# Side-chain requirements of a minibinder against a DUF3785 protein

The site on this DUF3785 domain-containing protein from Eubacteriales posed a problem of mixed chemistry. Its strands presented aromatic and aliphatic side chains among glutamates, so a binder had to cover nonpolar surface while accommodating charge.

Target sequence: MVTLENERLEGFFNDENNPIKDINEETIINMIKDRNVDFEKAYYSLTCESCGGEKVENERAYKFLEYHFYIYTKDGKYVTNSLAVEEEGKSFNRLQREGLVDNSYIVSIIVCAGCGAFNIEIEEFEI

Starting minibinder: SRLAEEFLELLEAQGVTPEEARRRLEIVNDQHPQLEEGKIFVYRVQRQNRGSEEIQRLAREAMEEAREQYRTLAAYDAGLAAVASQ

A model of the two together, with the target as the first chain:
């Protein structure tokens, strides 16, 4: 189980072209910390800035854990997220038809498997 | 996403109007929220496919190990089959 601690955050990247107006790293961390989400294995060539990374033996690749979910917005402001919507048995399409949301973003939480340092990336994503 | 596009293309090939195809997609999404997980799976694949051959191979191995957790693709296929049989 991966635990997200504010002090281990390395970077927070809100979509540069169309950033969400009322969100920050604490908002994102709070969406996850109360849930038992399953992080998945990922591999990247870039090393962890904090610890140098955990290298895959005999490979030019470093070990990460990542988790992705959606944020739904209206007029550029946060409304809800896919974790909450799934619990209610709803979907982005239903909320959009009801006029409650008009855009979607994918959030990626990328965690170094070596030390737990992590980055949050948010990018506009069409569902 | 790739899965939603494939779903719409499948229905269009069967002669379903674009409006009806979108309506059926919305029904599937409402009744099968795991379709959003399938879009995330495709996104994860795409992120890893931007990497080197080593990264792509490692990612495929990890995804095969976690294949049960990605049964969303099977549920998506079942949803397509259910809608298509109407």
């Amino acid at each position: 189980m991966v635990t997200l601690e504010n002090e281990r955050l390395e970077g927070f990247f809100n979509d540069e072209n169309n950033p969400i107006k009322d969100i920050n790293e604490e908002t994102i961390i709070n969406m996850i910390k109360d849930r038992n989400v399953d992080f998945e294995k990922a591999y990247y060539s870039l090393t962890c800035e904090s610890c140098g990374g955990e290298k895959v033996e005999n490979e030019r690749a470093y070990k990460f854990l990542e988790y992705h979910f959606y944020i739904y917005t209206k007029d550029g402001k946060y409304v809800t997220n896919s974790l909450a919507v799934e619990e209610e048995g709803k979907s982005f399409n239903r909320l959009q038809r009801e006029g409650l949301v008009d855009n979607s973003y994918i959030v990626s939480i990328i965690v170094c498997a070596g030390c737990g340092a992590f980055n949050i990336e948010i990018e506009e994503f069409e569902i | 996403s790739r899965l939603a596009e494939e779903f719409l293309e499948l229905l269009e090939a069967q002669g379903v109007t674009p409006e009806e195809a979108r309506r059926r997609l919305e029904i599937v999404n409402d009744q099968h929220p795991q379709l959003e997980e399938g879009k995330i799976f495709v996104y994860r694949v795409q992120r890893q496919n931007r990497g080197s051959e080593e990264i792509q191979r490692l990612a495929r191995e990890a995804m095969e190990e976690a294949r049960e957790q990605y049964r969303t693709l099977a549920a998506y296929d079942a949803g397509l089959a259910a809608v298509a049989s109407q």

All structures and effects on binding were computed, and none was tested experimentally. Each mutant was made from, and compared with, the baseline, the best design up to that point.

## E26W/R44N

Binder Glu26 grazed target Asn93, while Arg44 lay against target Glu40 and His68 and paired with Glu66. The mutant scored far below the baseline. No reliable pose emerged, plausibly because asparagine lacked the reach and charge for the salt bridge.

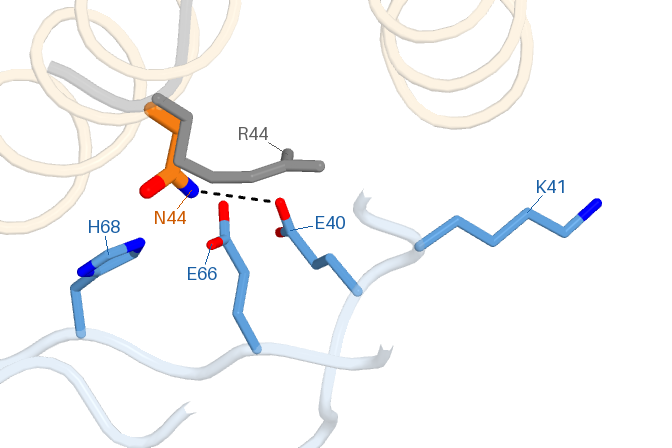
R44N beside target Glu40, Glu66 and His68, with the old side chain gray, the new one orange and the target blue. These views use one predicted model apiece and draw its polar contacts as dashes; only those that persist from model to model count as bonds in the text.

## Y43N/Q69N

Binder Tyr43 covered target His68, Ile106 and Phe125 and hydrogen-bonded to Glu123; Gln69 brushed target Glu40. With asparagine at both positions, the design scored far below the baseline. Its placement was uncertain, probably reflecting the missing ring.

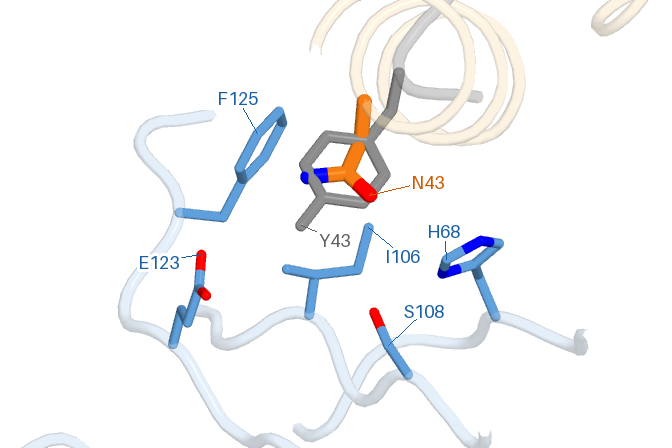
Y43N near target His68, Ile106, Glu123 and Phe125.

## E54Y/Q69R

Binder Glu54 sat near the like-charged target Glu59, and Gln69 just reached target Glu40. This pair scored below the baseline. Removing a repulsion might have helped, but no dependable pose was available to explain the result.

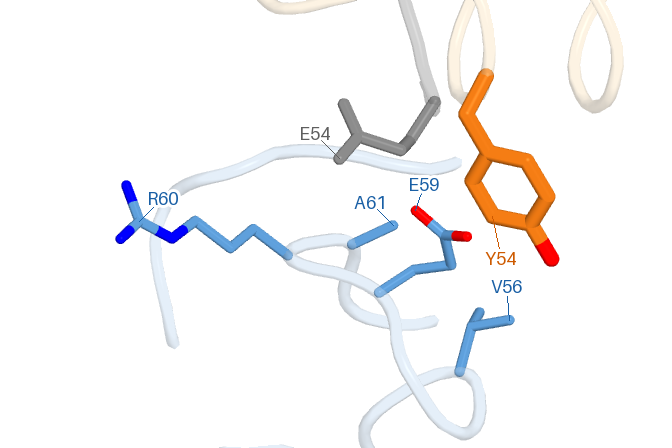
E54Y near target Val56, Glu59 and Arg60.

## H32Q/P33L

Binder His32 had no steady partner, and Pro33 skimmed target Glu86. The mutant scored above the baseline, and both mutations were carried forward. Gln32 now met target Asn93, Leu33 rested on target Gly89, Lys90 and Ser91, and binder Asn29 gained hydrogen bonds to that loop. Removing proline may also have regularized the second helix, although neither mutation was isolated.

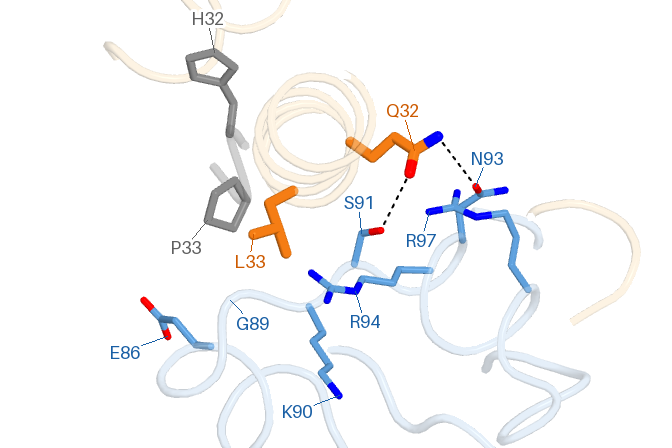
H32Q/P33L beside target Gly89, Lys90, Ser91 and Asn93.

## N29W/E54W

Binder Asn29 hydrogen-bonded to target Gly89 and Ser91, whereas Glu54 hardly met target Glu59 and Arg60. The double tryptophan mutant scored far below the baseline. It found no clear pose, perhaps because a bulky indole could not reproduce the amide's bonds.

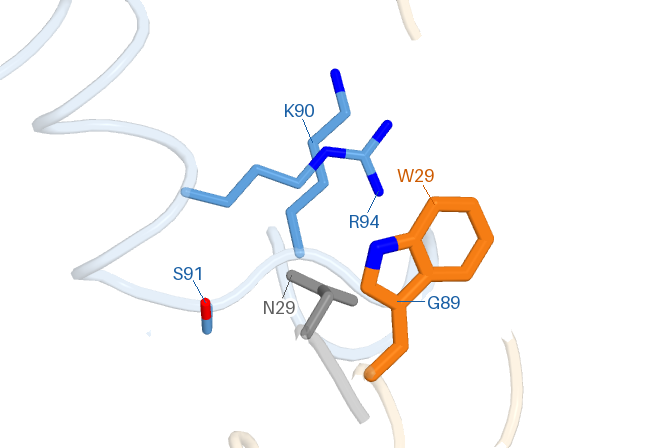
N29W near target Gly89, Ser91 and Arg94.

## L3F/Y70Q

Binder Leu3 leaned on target Arg97, and binder Tyr70 grazed target Glu40. The result scored far below the baseline. Phe3 still met Arg97, while Gln70 had no steady contact. Despite gains elsewhere, binder Asn29 lost its hydrogen bonds, a possible cause of the decline.

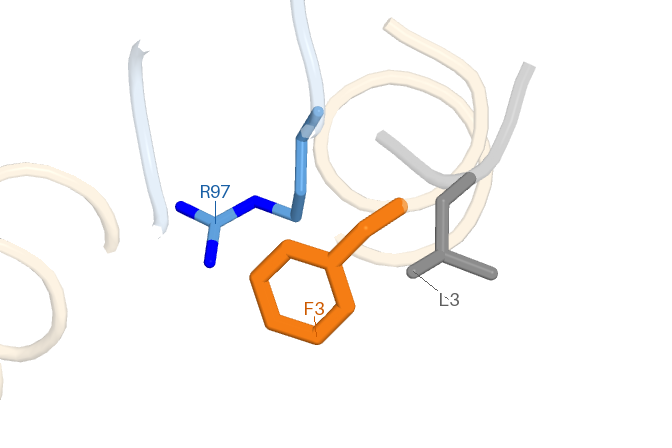
L3F beside target Arg97.

## K39R/Y43R

Binder Lys39 lay along target Phe125 and Ile127, next to the patch covered by binder Tyr43. With two arginines, the design scored far below the baseline. It could not be placed reliably; guanidinium may have suited target Ile106 and Phe125 poorly, despite nearby Glu123.

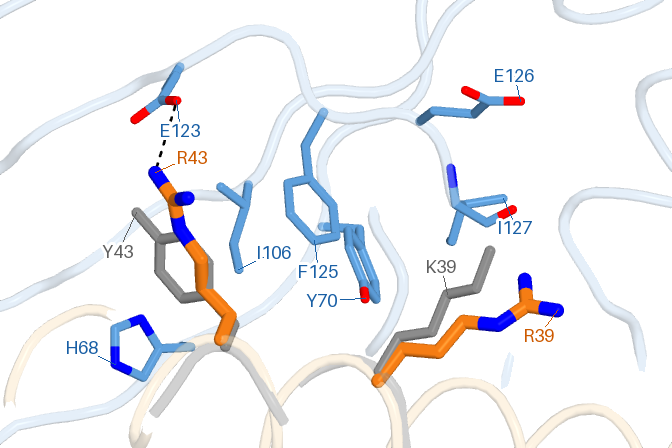
K39R/Y43R near target Ile106, Glu123, Phe125 and Ile127.

## L3F/R47V

Binder Leu3 touched target Arg97, while Arg47 bonded to target Tyr44 and bridged Glu66 and Glu121. This mutant scored far below the baseline. Unlike the earlier Phe3 design, it had no credible pose, suggesting a cost from losing arginine's polar network.

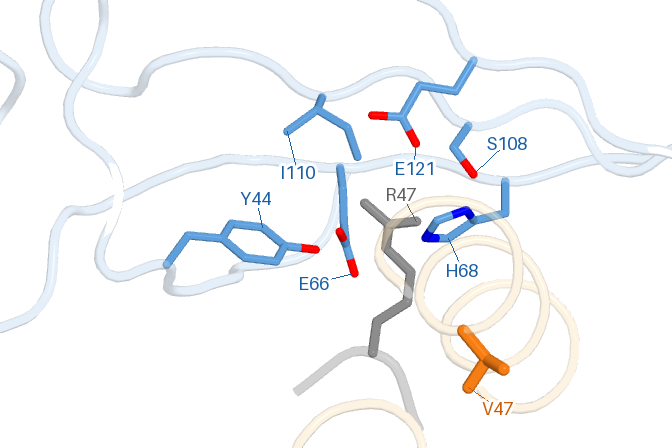
R47V laid onto the baseline pose, near target Tyr44, Glu66 and Glu121.

## R2W/I40W

Binder Arg2 lacked a steady contact, whereas Ile40 sat against target His68 and Tyr70. The pair scored far below the baseline. The pose became uncertain, possibly because Trp40 crowded those rings.

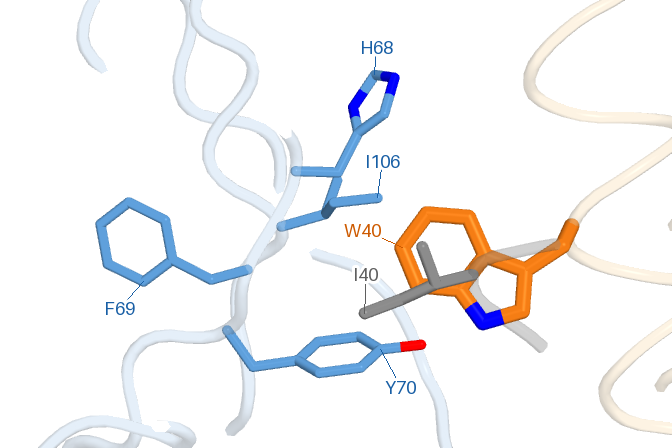
I40W beside target His68 and Tyr70.

## A4G/Y43H

Binder Ala4 had no regular partner, while Tyr43 spanned target His68, Ile106, Glu123 and Phe125. The mutant scored far below the baseline and lacked a defined pose. Histidine may have been too small and polar, and glycine could have loosened the first helix.

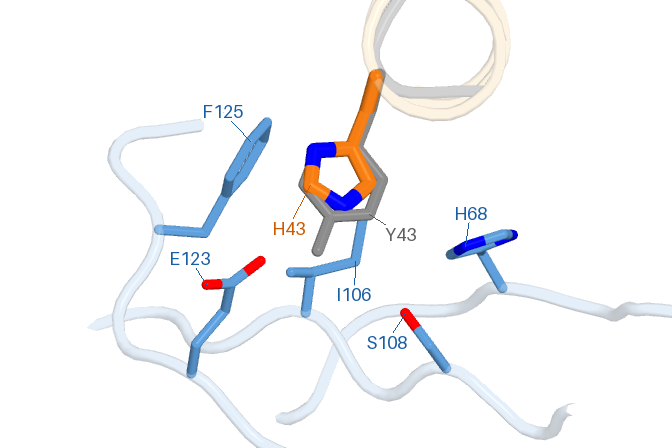
Y43H near target His68, Ile106, Glu123 and Phe125.

## E36W/R44T

Binder Glu36 hydrogen-bonded to target Tyr72 and the Phe92 backbone, and Arg44 paired with target Glu66. With both replaced, the design scored far below the baseline. No trustworthy pose remained, consistent with the removal of two polar anchors.

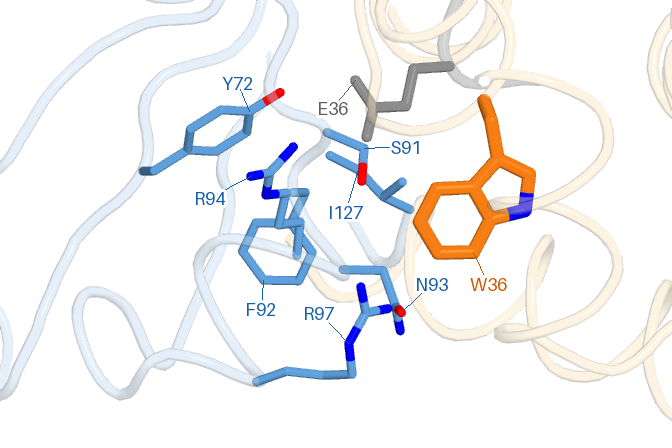
E36W laid onto the baseline pose, near target Tyr72, Ser91 and Phe92.

## I27E/R50P

Neither Ile27, in the binder's second helix, nor Arg50, in the following loop, touched the target steadily. The mutant scored far above the baseline and replaced it. The new residues also lacked steady contacts, but the pose shifted. The backbone of binder Leu25 bonded to target Arg94 and Gln48 settled against target Tyr44, while Arg47 lost its bridge to target Glu66. The benefit was presumably indirect, perhaps through loop stiffening, and could not be assigned to either mutation.

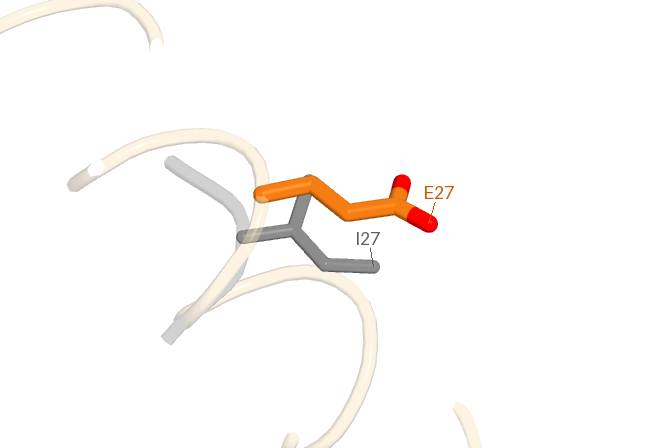
I27E, with no target residue close enough to draw.

## E36K/R47V

Binder Glu36 bonded to the backbone of target Phe92, and Arg47 engaged target Tyr44 and Glu121. This combination scored far below the new baseline. Its pose was unresolved, plausibly because lysine could not accept the hydrogen bond and valine could not form the salt bridge.

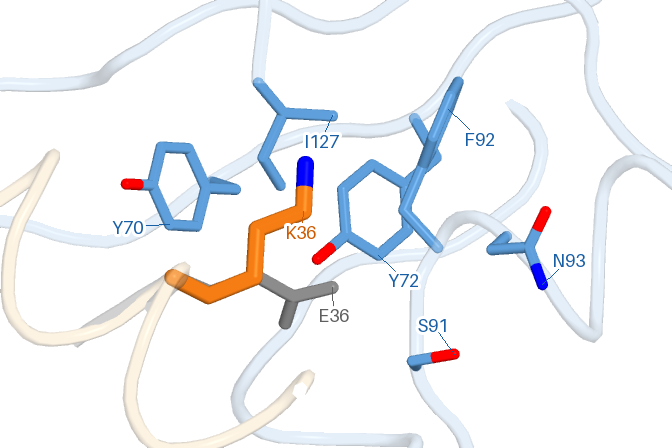
E36K laid onto the baseline pose, near target Ser91, Phe92 and Ile127.

## E36W/A74H

Binder Glu36 fitted against target Ser91 and Ile127, while Ala74 brushed target Asn93. The design scored far below the baseline, with no convincing pose. Since binder Arg44 was intact this time, suspicion fell more strongly on Trp36.

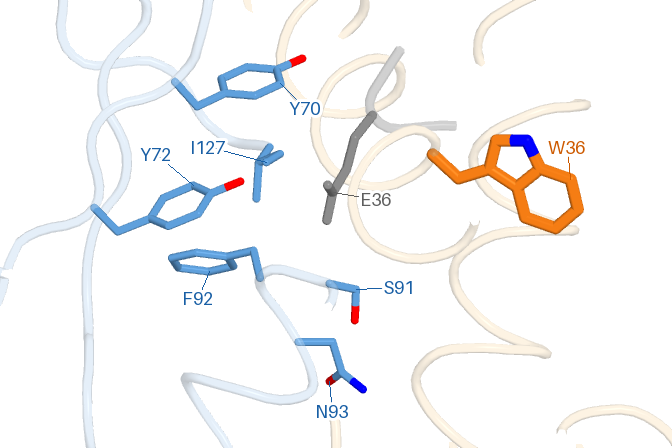
E36W laid onto the baseline pose, near target Tyr70, Phe92 and Ile127.

## E36L/Y43F

Binder Glu36 and Tyr43 hydrogen-bonded to target Phe92 and Glu123, respectively. The mutant scored far below the baseline and could not be positioned reliably. Both replacements roughly preserved size, suggesting that at least one lost polar group mattered.

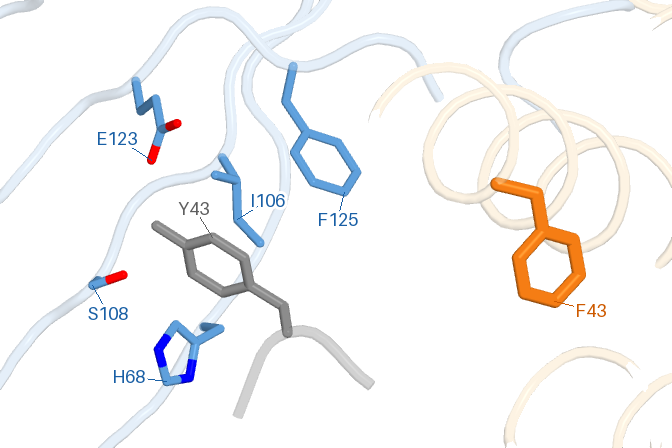
Y43F laid onto the baseline pose, near target His68, Glu123 and Phe125.

## Q32L/K39I

Binder Gln32 hydrogen-bonded to target Ser91 and Asn93, and Lys39 to the backbone of target Ile127. The pair scored about level with the baseline and was not retained. Leu32 still touched Ser91 and Asn93, and Ile39 met target Phe125 and Ile127, so nonpolar packing may have offset the lost bonds.

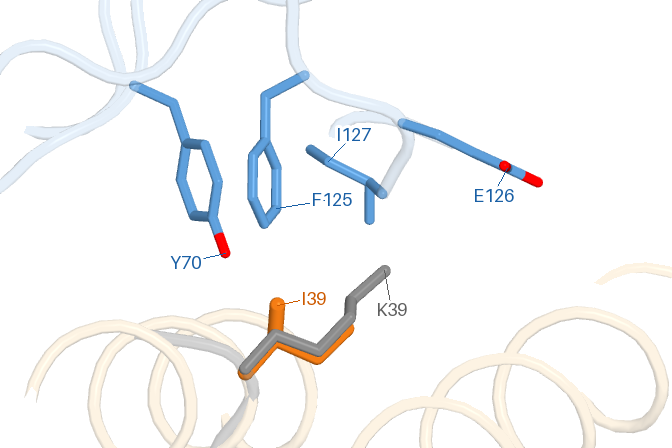
K39I beside target Phe125 and Ile127.

## E36G/I40E

Binder Glu36 contacted target Ser91, Phe92 and Ile127, and Ile40 covered target His68 and Tyr70. This mutant scored far below the baseline. No firm pose was found; glycine probably removed an anchor, while the new glutamate risked burying charge against aromatic rings.

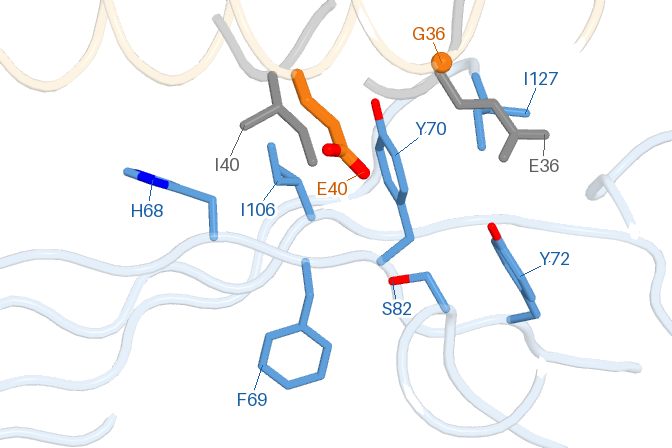
E36G/I40E laid onto the baseline pose, near target His68, Tyr70 and Ile127.

## The resulting design and its interface

The best design carried I27E/H32Q/P33L/R50P, scored far above the start and had a confidently predicted interface.

Final sequence: SRLAEEFLELLEAQGVTPEEARRRLEEVNDQQLQLEEGKIFVYRVQRQNPGSEEIQRLAREAMEEAREQYRTLAAYDAGLAAVASQ

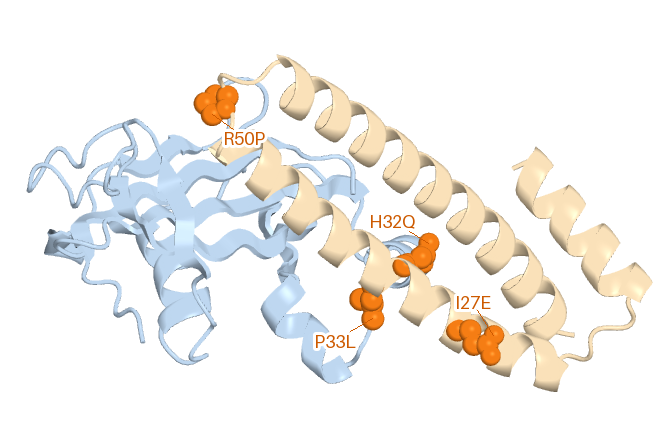
The final complex, with the target pale blue, the binder pale orange and mutated side chains as orange spheres.

The predictions favored an interface carried by the binder's second helix. At its center, a compact hydrophobe at position 40 and tyrosine at 43 covered the target's aromatic patch, with the hydroxyl reaching target Glu123. Arginines at 44 and 47 complemented target glutamates, while binder Asn29 and Glu36 bonded to the target backbone around Ser91. Binder positions 32 and 39 jointly tolerated aliphatic replacements. On the third helix, Tyr70 met target Asn93, Arg71 paired with target Glu126, and Asp77 with target Arg94 and Arg97.

The models also favored Gln32 with Leu33, and Glu27 with Pro50. They disfavored designs with tryptophan at binder position 29 or 40, charge at 40, or any tested replacement at 36, 43, 44 or 47. Because mutations came in pairs, these preferences for individual positions remained inferences.